# Fitting a minibinder to an oxidized purine nucleoside triphosphate hydrolase

The site on this bacterial oxidized purine nucleoside triphosphate hydrolase mixes greasy side chains with charged and polar ones. A binder must cover the former without stripping water from the latter and leaving them unpartnered. All structures and changes in binding described here come from computation, with none measured by experiment.

Target sequence: MNTKTLSLLFLRQGDQILLAMKKRGFGEGRWNGVGGKVEDSETIEQAMVRETQEEIGVTPTSYEKVADIRFDEYFKGEPTIMNVHVFVANKWEGEPTESEEMNPQWFNTTDLPYETMWSDDSYWLPSVLEGKKVSADFKLDENDVITSHTISGVEGF

Starting binder, a helical protein of 92 residues: QEELSEEFAKRLKRMAEGRLVYRFYKELRKEKGEELSLDETAEEIRGRLSEFQKKYADYVVEAAKNKKFKDWKEGQKYFNKSFREARKKFLR

In silico complex, binder last:
Amino acid sequence: MNTKTLSLLFLRQGDQILLAMKKRGFGEGRWNGVGGKVEDSETIEQAMVRETQEEIGVTPTSYEKVADIRFDEYFKGEPTIMNVHVFVANKWEGEPTESEEMNPQWFNTTDLPYETMWSDDSYWLPSVLEGKKVSADFKLDENDVITSHTISGVEGF
Amino acid sequence: QEELSEEFAKRLKRMAEGRLVYRFYKELRKEKGEELSLDETAEEIRGRLSEFQKKYADYVVEAAKNKKFKDWKEGQKYFNKSFREARKKFLR
Repeated sequence: MNTKTLSLLFLRQGDQILLAMKKRGFGEGRWNGVGGKVEDSETIEQAMVRETQEEIGVTPTSYEKVADIRFDEYFKGEPTIMNVHVFVANKWEGEPTESEEMNPQWFNTTDLPYETMWSDDSYWLPSVLEGKKVSADFKLDENDVITSHTISGVEGF
Repeated sequence: QEELSEEFAKRLKRMAEGRLVYRFYKELRKEKGEELSLDETAEEIRGRLSEFQKKYADYVVEAAKNKKFKDWKEGQKYFNKSFREARKKFLR
């Protein structure tokens, strides 16, 4: 079984949240937080900081974990478990900057472009933006359709 | 012609779905409070989106009867306006 661990970070300032448009590659044309694969030589938080620096030129300095999301899906035809650790940062150094891979933009948390985000986001992100922390499990079929979901509130990580 | 109309309808359904997620979430939290689990809330949102999409699709098709658009931009302006009208008509 293939298992991958990933980080995901959203910058938040009041009722605004930063999303980044993926300009090429996997996920091209979708808005999402920033993040990526956690390498063997780093912690999840180190990966989150590194990916944020690489993708939008920002160093998070105050953040918290808000979600654990497990995806049971198919990747390149093989069953793959994706463990995504989600963070929200409310303080950082630098200014979000467009890169070759990502184009960041601020959105109002009450008017997110869910139609151009990954389909699972609309299941859990609204509650997180209202202050809940969640643990979620999604199962997707070979056509990337969500076939089951479990979303639970948690007190912390 | 017919393929273009189908593609346009698909875009509008996805747009409506995305733009209403938070509205339905807030309505459910106000109506039901903590009585719904997060799973039940997600399911109910999907149901409300599906119901709106059915009504909105019919509304847009009927409103667009006999309209002739020069290009996508003109059609998009018309449908953006019709979406605002549909919100007022089908949502509270």

Each round makes replacements in the incumbent, the best design so far, and is judged against it. Residues numbered above 92 are the target's; lower numbers are the binder's unless marked otherwise.

## Round 1

The first helix receives proline in place of Arg14, arginine in place of Gly18 and phenylalanine in place of Arg29. Arg14 and Gly18 graze the target around Glu115, while Arg29 lies near the like-charged Lys132. Computed binding goes down sharply, and no reliable complex emerges. Proline may disrupt the helix and arginine may overfill glycine's space, but neither is tested alone.

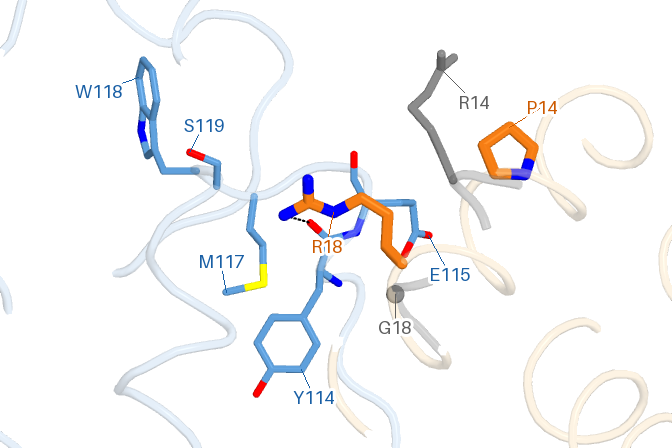
Arg18 and Pro14 near target Tyr114, Glu115 and Ser119, with old side chains gray, new ones orange and target residues blue. Here and below, any dashes link polar atoms that lie close in one sampled model; the text follows the consensus of the predictions, so the two can differ.

## Round 2

This round puts arginine in place of Lys10 and glutamate in place of Asp39. Lys10 has no lasting contact, whereas Asp39, on the second helix, hydrogen-bonds to target His149 and the backbone of Ile151. The pair is expected to reduce affinity greatly, and the binder finds no convincing placement. Both charges are preserved, but in this pose glutamate may be too long to reproduce aspartate's bonds.

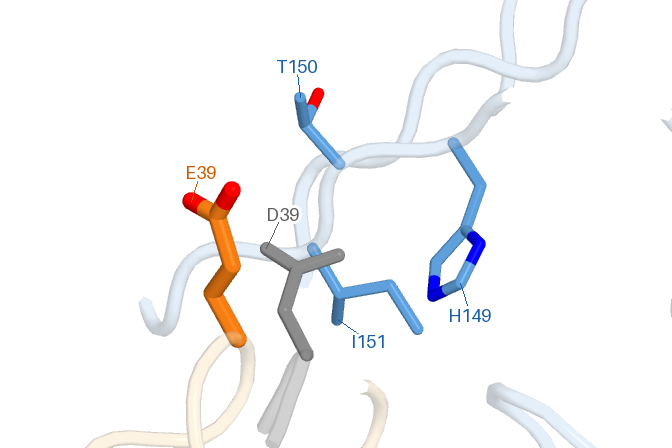
Glutamate in place of Asp39, beside target His149, Thr150 and Ile151.

## Round 3

Here we have glutamine in place of Arg14, lysine in place of Arg29 and asparagine in place of Ala42. The arginines lie by target Glu115 and Lys132 respectively, and Ala42 rests on Tyr123. Computed binding goes up, making this the incumbent.

The binder shifts. Gln14 hydrogen-bonds to target Arg30, Lys29 forms a salt bridge with Glu130 while staying near Lys132, and Asn42 lies against His149 and Ile151. Glu17 gains a hydrogen bond to Tyr123 and Arg19 reaches Glu115, while Asp39 gives up its bond to His149. The benefit may come from the new seating as a whole.

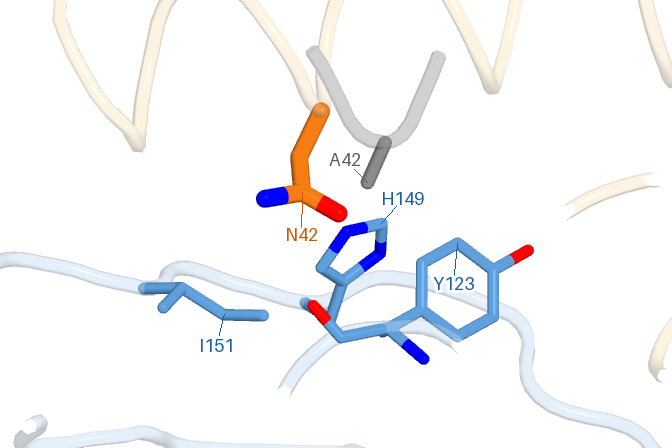
Asparagine in place of Ala42, with target Tyr123, His149 and Ile151.

## Round 4

Next come tyrosine in place of Lys10, which brushes the target's Asn143 and Asp144, and threonine in place of Leu38, which sits against Ser127, Ile151 and Ser152. The combination is predicted to be very harmful, and no bound arrangement can be trusted. Threonine may fit this partly greasy patch less well than leucine, though the tyrosine could also be responsible.

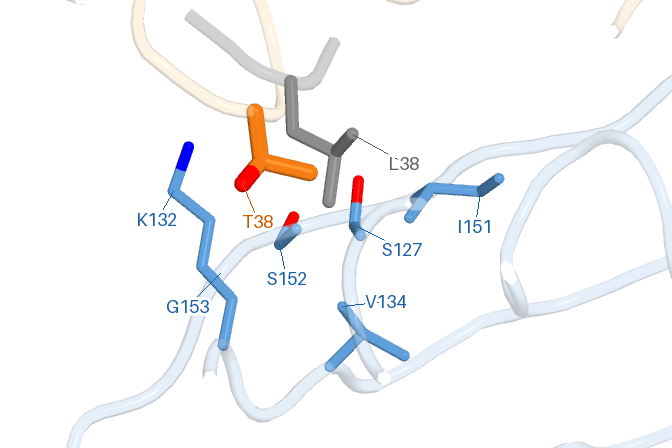
Threonine in place of Leu38, among target Ser127, Val134, Ile151 and Ser152.

## Round 5

The replacements are isoleucine in place of Val21, which nestles against target Ser122 and Tyr123, and methionine in place of Gln76, which skims Thr116 from the third helix. Computed binding goes down steeply, with no dependable docking. Position 21 may lack room for another carbon, but its effect cannot be separated from the methionine's.

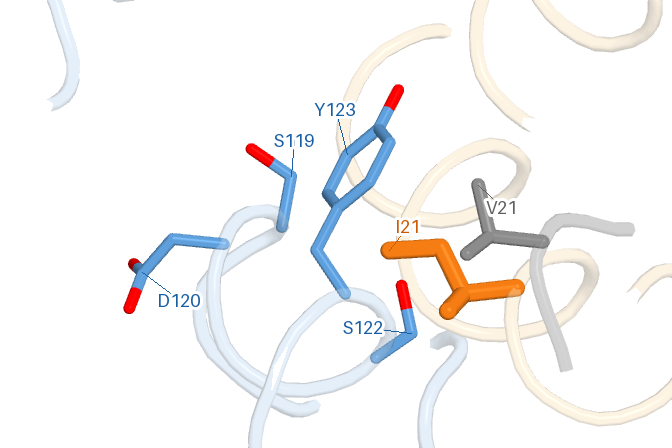
Isoleucine in place of Val21, overlaid on the earlier design's pose near target Ser119, Ser122 and Tyr123.

## Round 6

Arginine in place of Lys10 and glutamate in place of Asp39 return on the current incumbent. Lys10 now only grazes target Asn143 and Asp144, and Asp39 only grazes Thr150 and Ile151. The pair is expected to enhance affinity and is carried forward.

Arg10 meets Asn143, and Glu39 meets Ile151 and Ser152. Asn42 gains a hydrogen bond to His149 and Trp72 settles on target Met21, although the Lys29 salt bridge disappears. The contrast with round 2 probably reflects the shifted pose: Asp39 has no hydrogen bonds left to lose, so extra reach can pay.

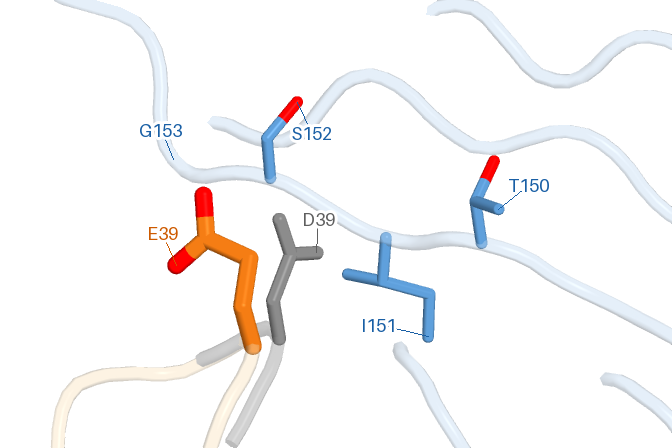
Glutamate in place of Asp39, alongside target Thr150, Ile151, Ser152 and Gly153.

## Round 7

This variant has serine in place of Arg46, leucine in place of Lys73 and isoleucine in place of Phe79. Arg46 lies against target His149 and Phe79 against Glu115; Lys73 has no steady partner. A large drop in affinity is expected. Ser46 hardly reaches His149, Ile79 makes no lasting contact, and Trp72 leaves target Met21 and Gly29. The smaller side chains at 46 and 79 seem unable to span the gap.

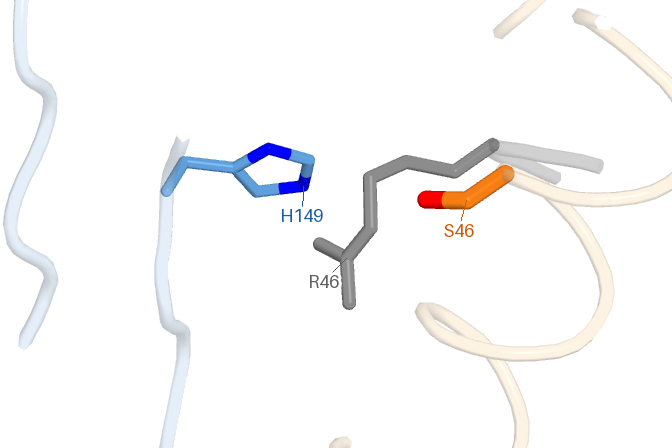
Serine in place of Arg46, next to target His149.

## Round 8

The round tests histidine in place of Asn42, which hydrogen-bonds to target His149, and isoleucine in place of Trp72, which covers target Met21 and Gly29. Together they are predicted to be strongly harmful. His42 keeps that bond and adds one to the backbone of Tyr123, but Ile72 loses touch with the target and Glu17 lets go of Tyr123. A richer contact at one position apparently cannot offset losses elsewhere, including tryptophan's broad ring.

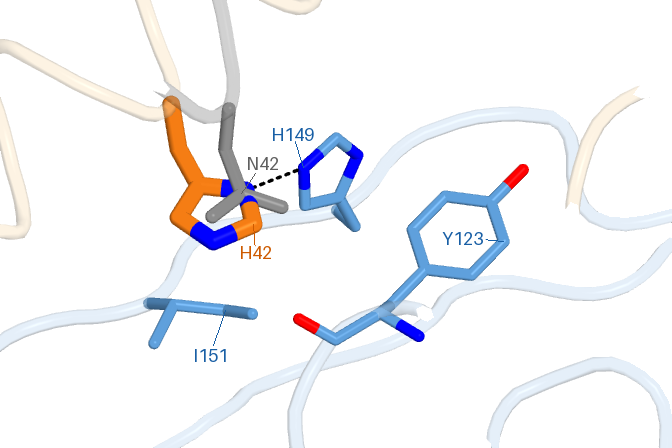
Histidine in place of Asn42, with target Tyr123, His149 and Ile151.

## Round 9

The design takes asparagine in place of Glu7, valine in place of Leu12 and glutamate in place of Lys81, none of which steadily touches the target. Computed binding goes down. The new residues make no steady contacts either, so the interface offers no explanation. Asparagine and valine are poorer helix formers than the residues they replace, which might matter.

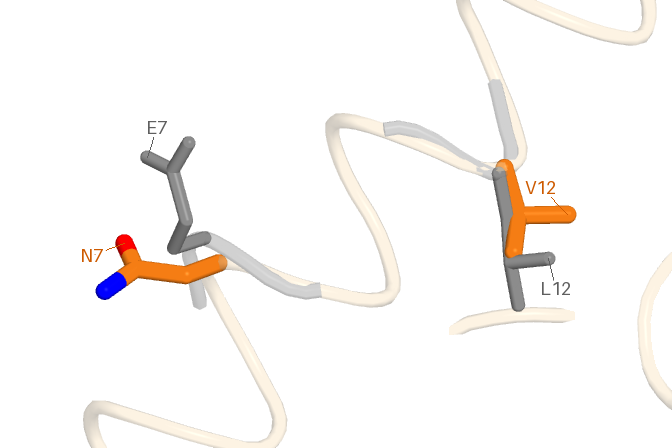
Asn7 and Val12, with no target residue close enough to draw.

## Round 10

Now there is tyrosine in place of Leu38, which fits against target Ser127, Val134 and Ile151, and lysine in place of Leu49, which glances off Tyr123. These are expected to reduce affinity severely, and the complex cannot be modelled with confidence. With round 4, this suggests that position 38 prefers leucine's shape to something either smaller or bulkier, although both tests include a second replacement.

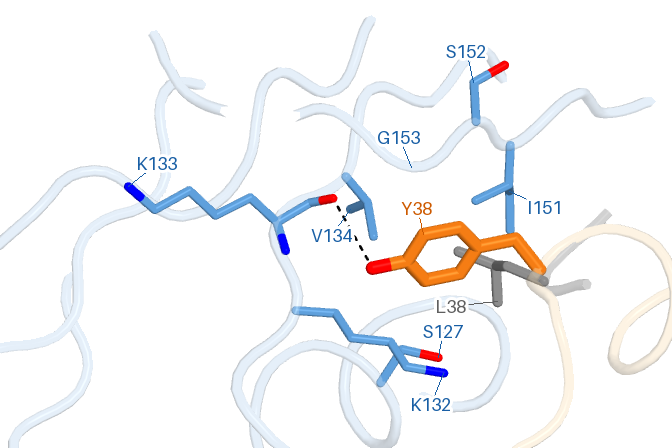
Tyrosine in place of Leu38, near target Ser127, Lys132, Val134 and Ile151.

## Round 11

The only replacement is valine in place of Ser82, a third-helix residue with no regular target contact. It is predicted to be helpful and joins the incumbent. Val82 also stays off the target, but Gln76 now rests on Thr116. The effect seems indirect, perhaps through nonpolar packing that adjusts how the third helix sits.

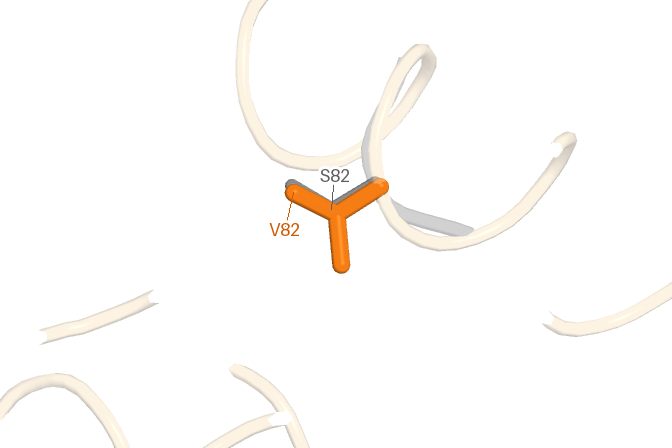
Valine in place of Ser82, with no target residue within drawing range.

## Round 12

This round brings tyrosine in place of Leu49, phenylalanine in place of Tyr56 and alanine in place of Gly75. Only Leu49 touches the target, lightly, at Tyr123. The set is predicted to be harmful. Tyr49 does no more than leucine did, while Leu38 loses Ser127, Trp72 loses target Met21 and Gln76 loses Thr116. Altered packing within the binder may displace these residues.

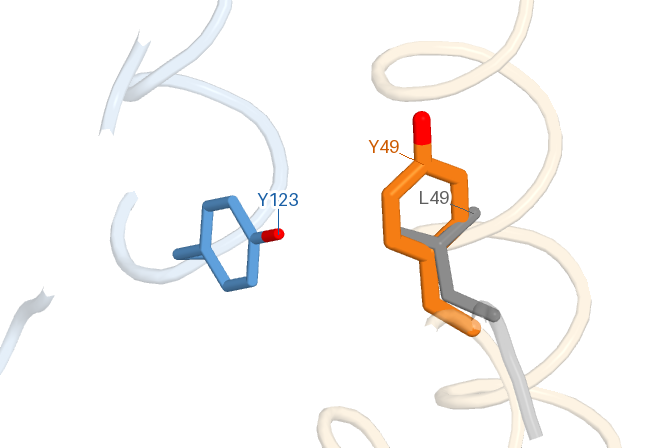
Tyrosine in place of Leu49, near target Tyr123.

## Round 13

The variant carries lysine in place of Glu17, valine in place of Lys26 and valine in place of Leu49. Glu17 lies against target Tyr123 and hydrogen-bonds to it, Leu49 skims the same residue, and Lys26 has no lasting partner. Computed binding goes down markedly, leaving no credible pose. Lysine cannot accept a hydrogen bond from a tyrosine hydroxyl as glutamate can, a plausible cause, though both valines may also strain their helices.

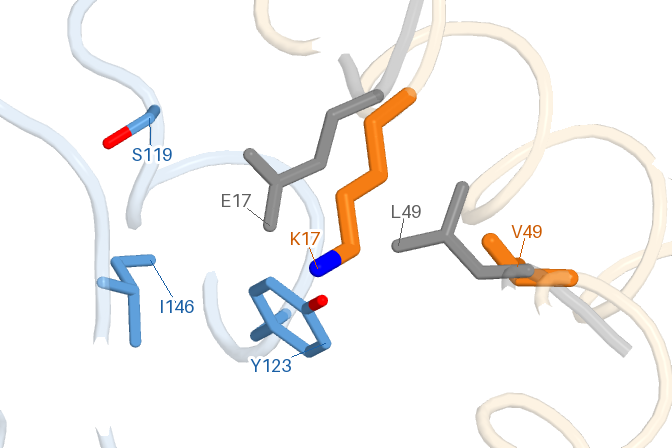
Lys17 and Val49, with target Ser119, Tyr123 and Ile146.

## Round 14

The third helix receives leucine in place of Lys73 and threonine in place of Asn80, neither of which holds a target contact. The pair is expected to reduce affinity. The newcomers do not engage the target, yet Trp72 leaves target Met21 and Gly29, and Phe79 leaves Glu115. The helix may have moved.

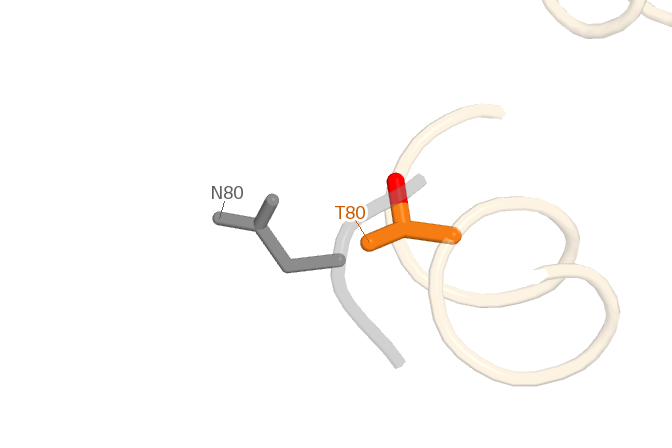
Threonine in place of Asn80, with no target residue near enough to show.

## Round 15

Threonine in place of Asn80, still without a steady target partner, is now tried alone. It is predicted to be very harmful. Trp72 again loses target Met21 and Phe79 loses Glu115, while the first helix gains hydrogen bonds that evidently do not compensate. Threonine therefore suffices for a loss, perhaps because branching next to the backbone disturbs the helix here. The contacts do not explain why the loss is milder with Leu73 present.

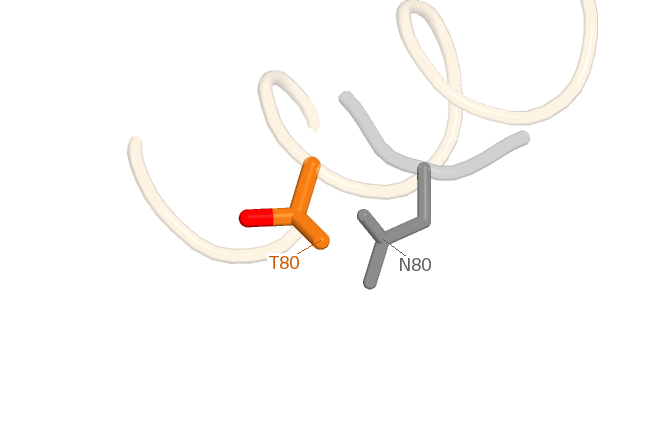
Threonine in place of Asn80 on its own, with no target residue drawn.

## Round 16

The first helix takes leucine in place of Gln14 and tryptophan in place of Tyr25. Gln14 hydrogen-bonds to the backbone of target Asp144; Tyr25 rests on Pro126 and hydrogen-bonds to Glu130. Computed binding goes down a long way. Leu14 touches Asp144 and Val145, and Trp25 still covers Pro126 and Glu130, but both hydrogen bonds vanish, as do contacts made by Tyr22, Leu38 and Trp72. Nonpolar surface seems a poor substitute for these polar links.

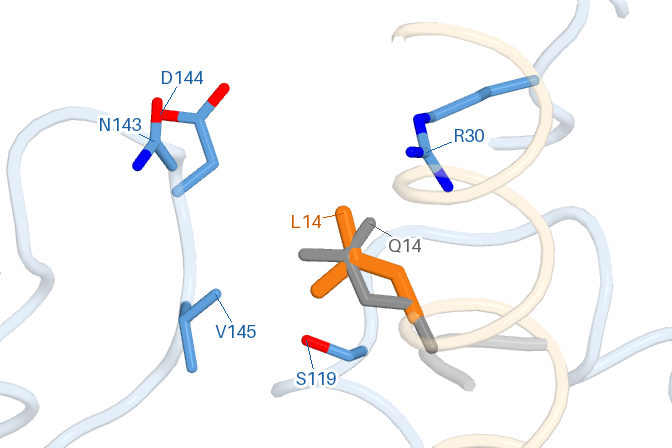
Leucine in place of Gln14, near target Arg30, Asn143, Asp144 and Val145.

## Round 17

This round puts aspartate in place of Glu34, a loop residue with no persistent contact in the incumbent. The change is predicted to be harmless but brings no gain, so it is not kept. Asp34 stays off the target and Gln76 slips from Thr116. Preserving the charge away from the interface probably alters little.

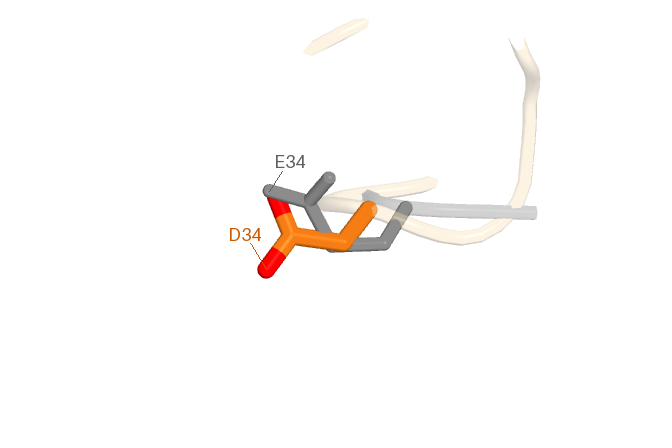
Aspartate in place of Glu34, with no target residue close enough to appear.

## Round 18

Here the design has tyrosine in place of Arg19, which forms a salt bridge with target Glu115, and leucine in place of Lys73, which has no steady contact. The replacements are expected to reduce affinity. Tyr19 merely brushes Tyr114 and Glu115, and Phe79 also loses Glu115. The missing charge pair is a likely cause, although Leu73, never tested alone, may contribute.

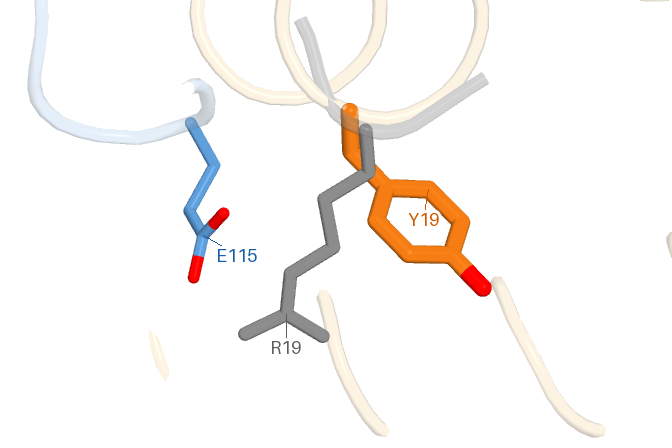
Tyrosine in place of Arg19, beside target Glu115.

## The resulting design

The best design is the incumbent from round 11, carrying Arg10, Gln14, Lys29, Glu39, Asn42 and Val82. Its predicted binding is far better than the starting design's, and its interface is modelled with confidence.

Final sequence: QEELSEEFARRLKQMAEGRLVYRFYKELKKEKGEELSLEETNEEIRGRLSEFQKKYADYVVEAAKNKKFKDWKEGQKYFNKVFREARKKFLR

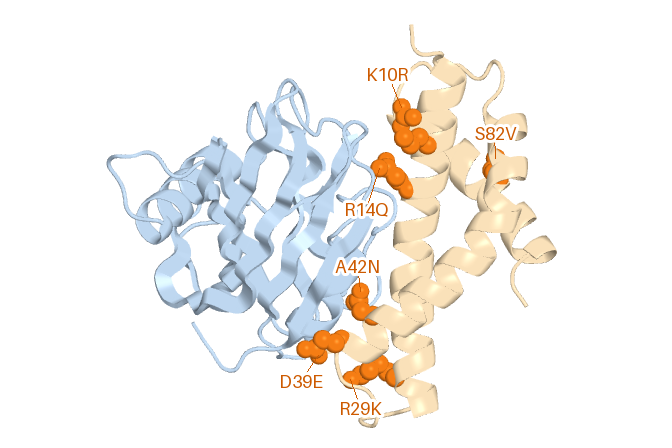
The whole final complex, with the target pale blue, the binder pale orange and side chains that differ from the start as orange spheres.

## What this target wants

The predictions favor a first helix with well-matched polar groups: an amide at 14 for the backbone of target Asp144, an acid at 17 for Tyr123, a positive charge at 19 for Glu115 and a tyrosine hydroxyl at 25 for Glu130. Arg10 reaches Asn143 and Val145, compact Val21 fits against Ser122 and Tyr123, and Tyr22 covers Thr110, Tyr114 and Pro126.

On the second helix, they favor leucine at 38 for the patch around target Val134 and Ile151, with Asn42 and the long Arg46 engaging His149. Glutamate at 39, paired with Arg10, is favored only after the pose shifts. The third helix supplies large aromatics, Trp72 on target Met21 and Gly29 and Phe79 on Glu115, while Gln76 meets Glu115 and Thr116 and Val82 helps indirectly.

The predictions discourage shrinking those aromatics, resizing Leu38, trading polar links for nonpolar bulk and placing threonine at 80. Apart from Val82 and Thr80, these preferences rest on modelled contacts and grouped replacements, so each individual assignment remains tentative.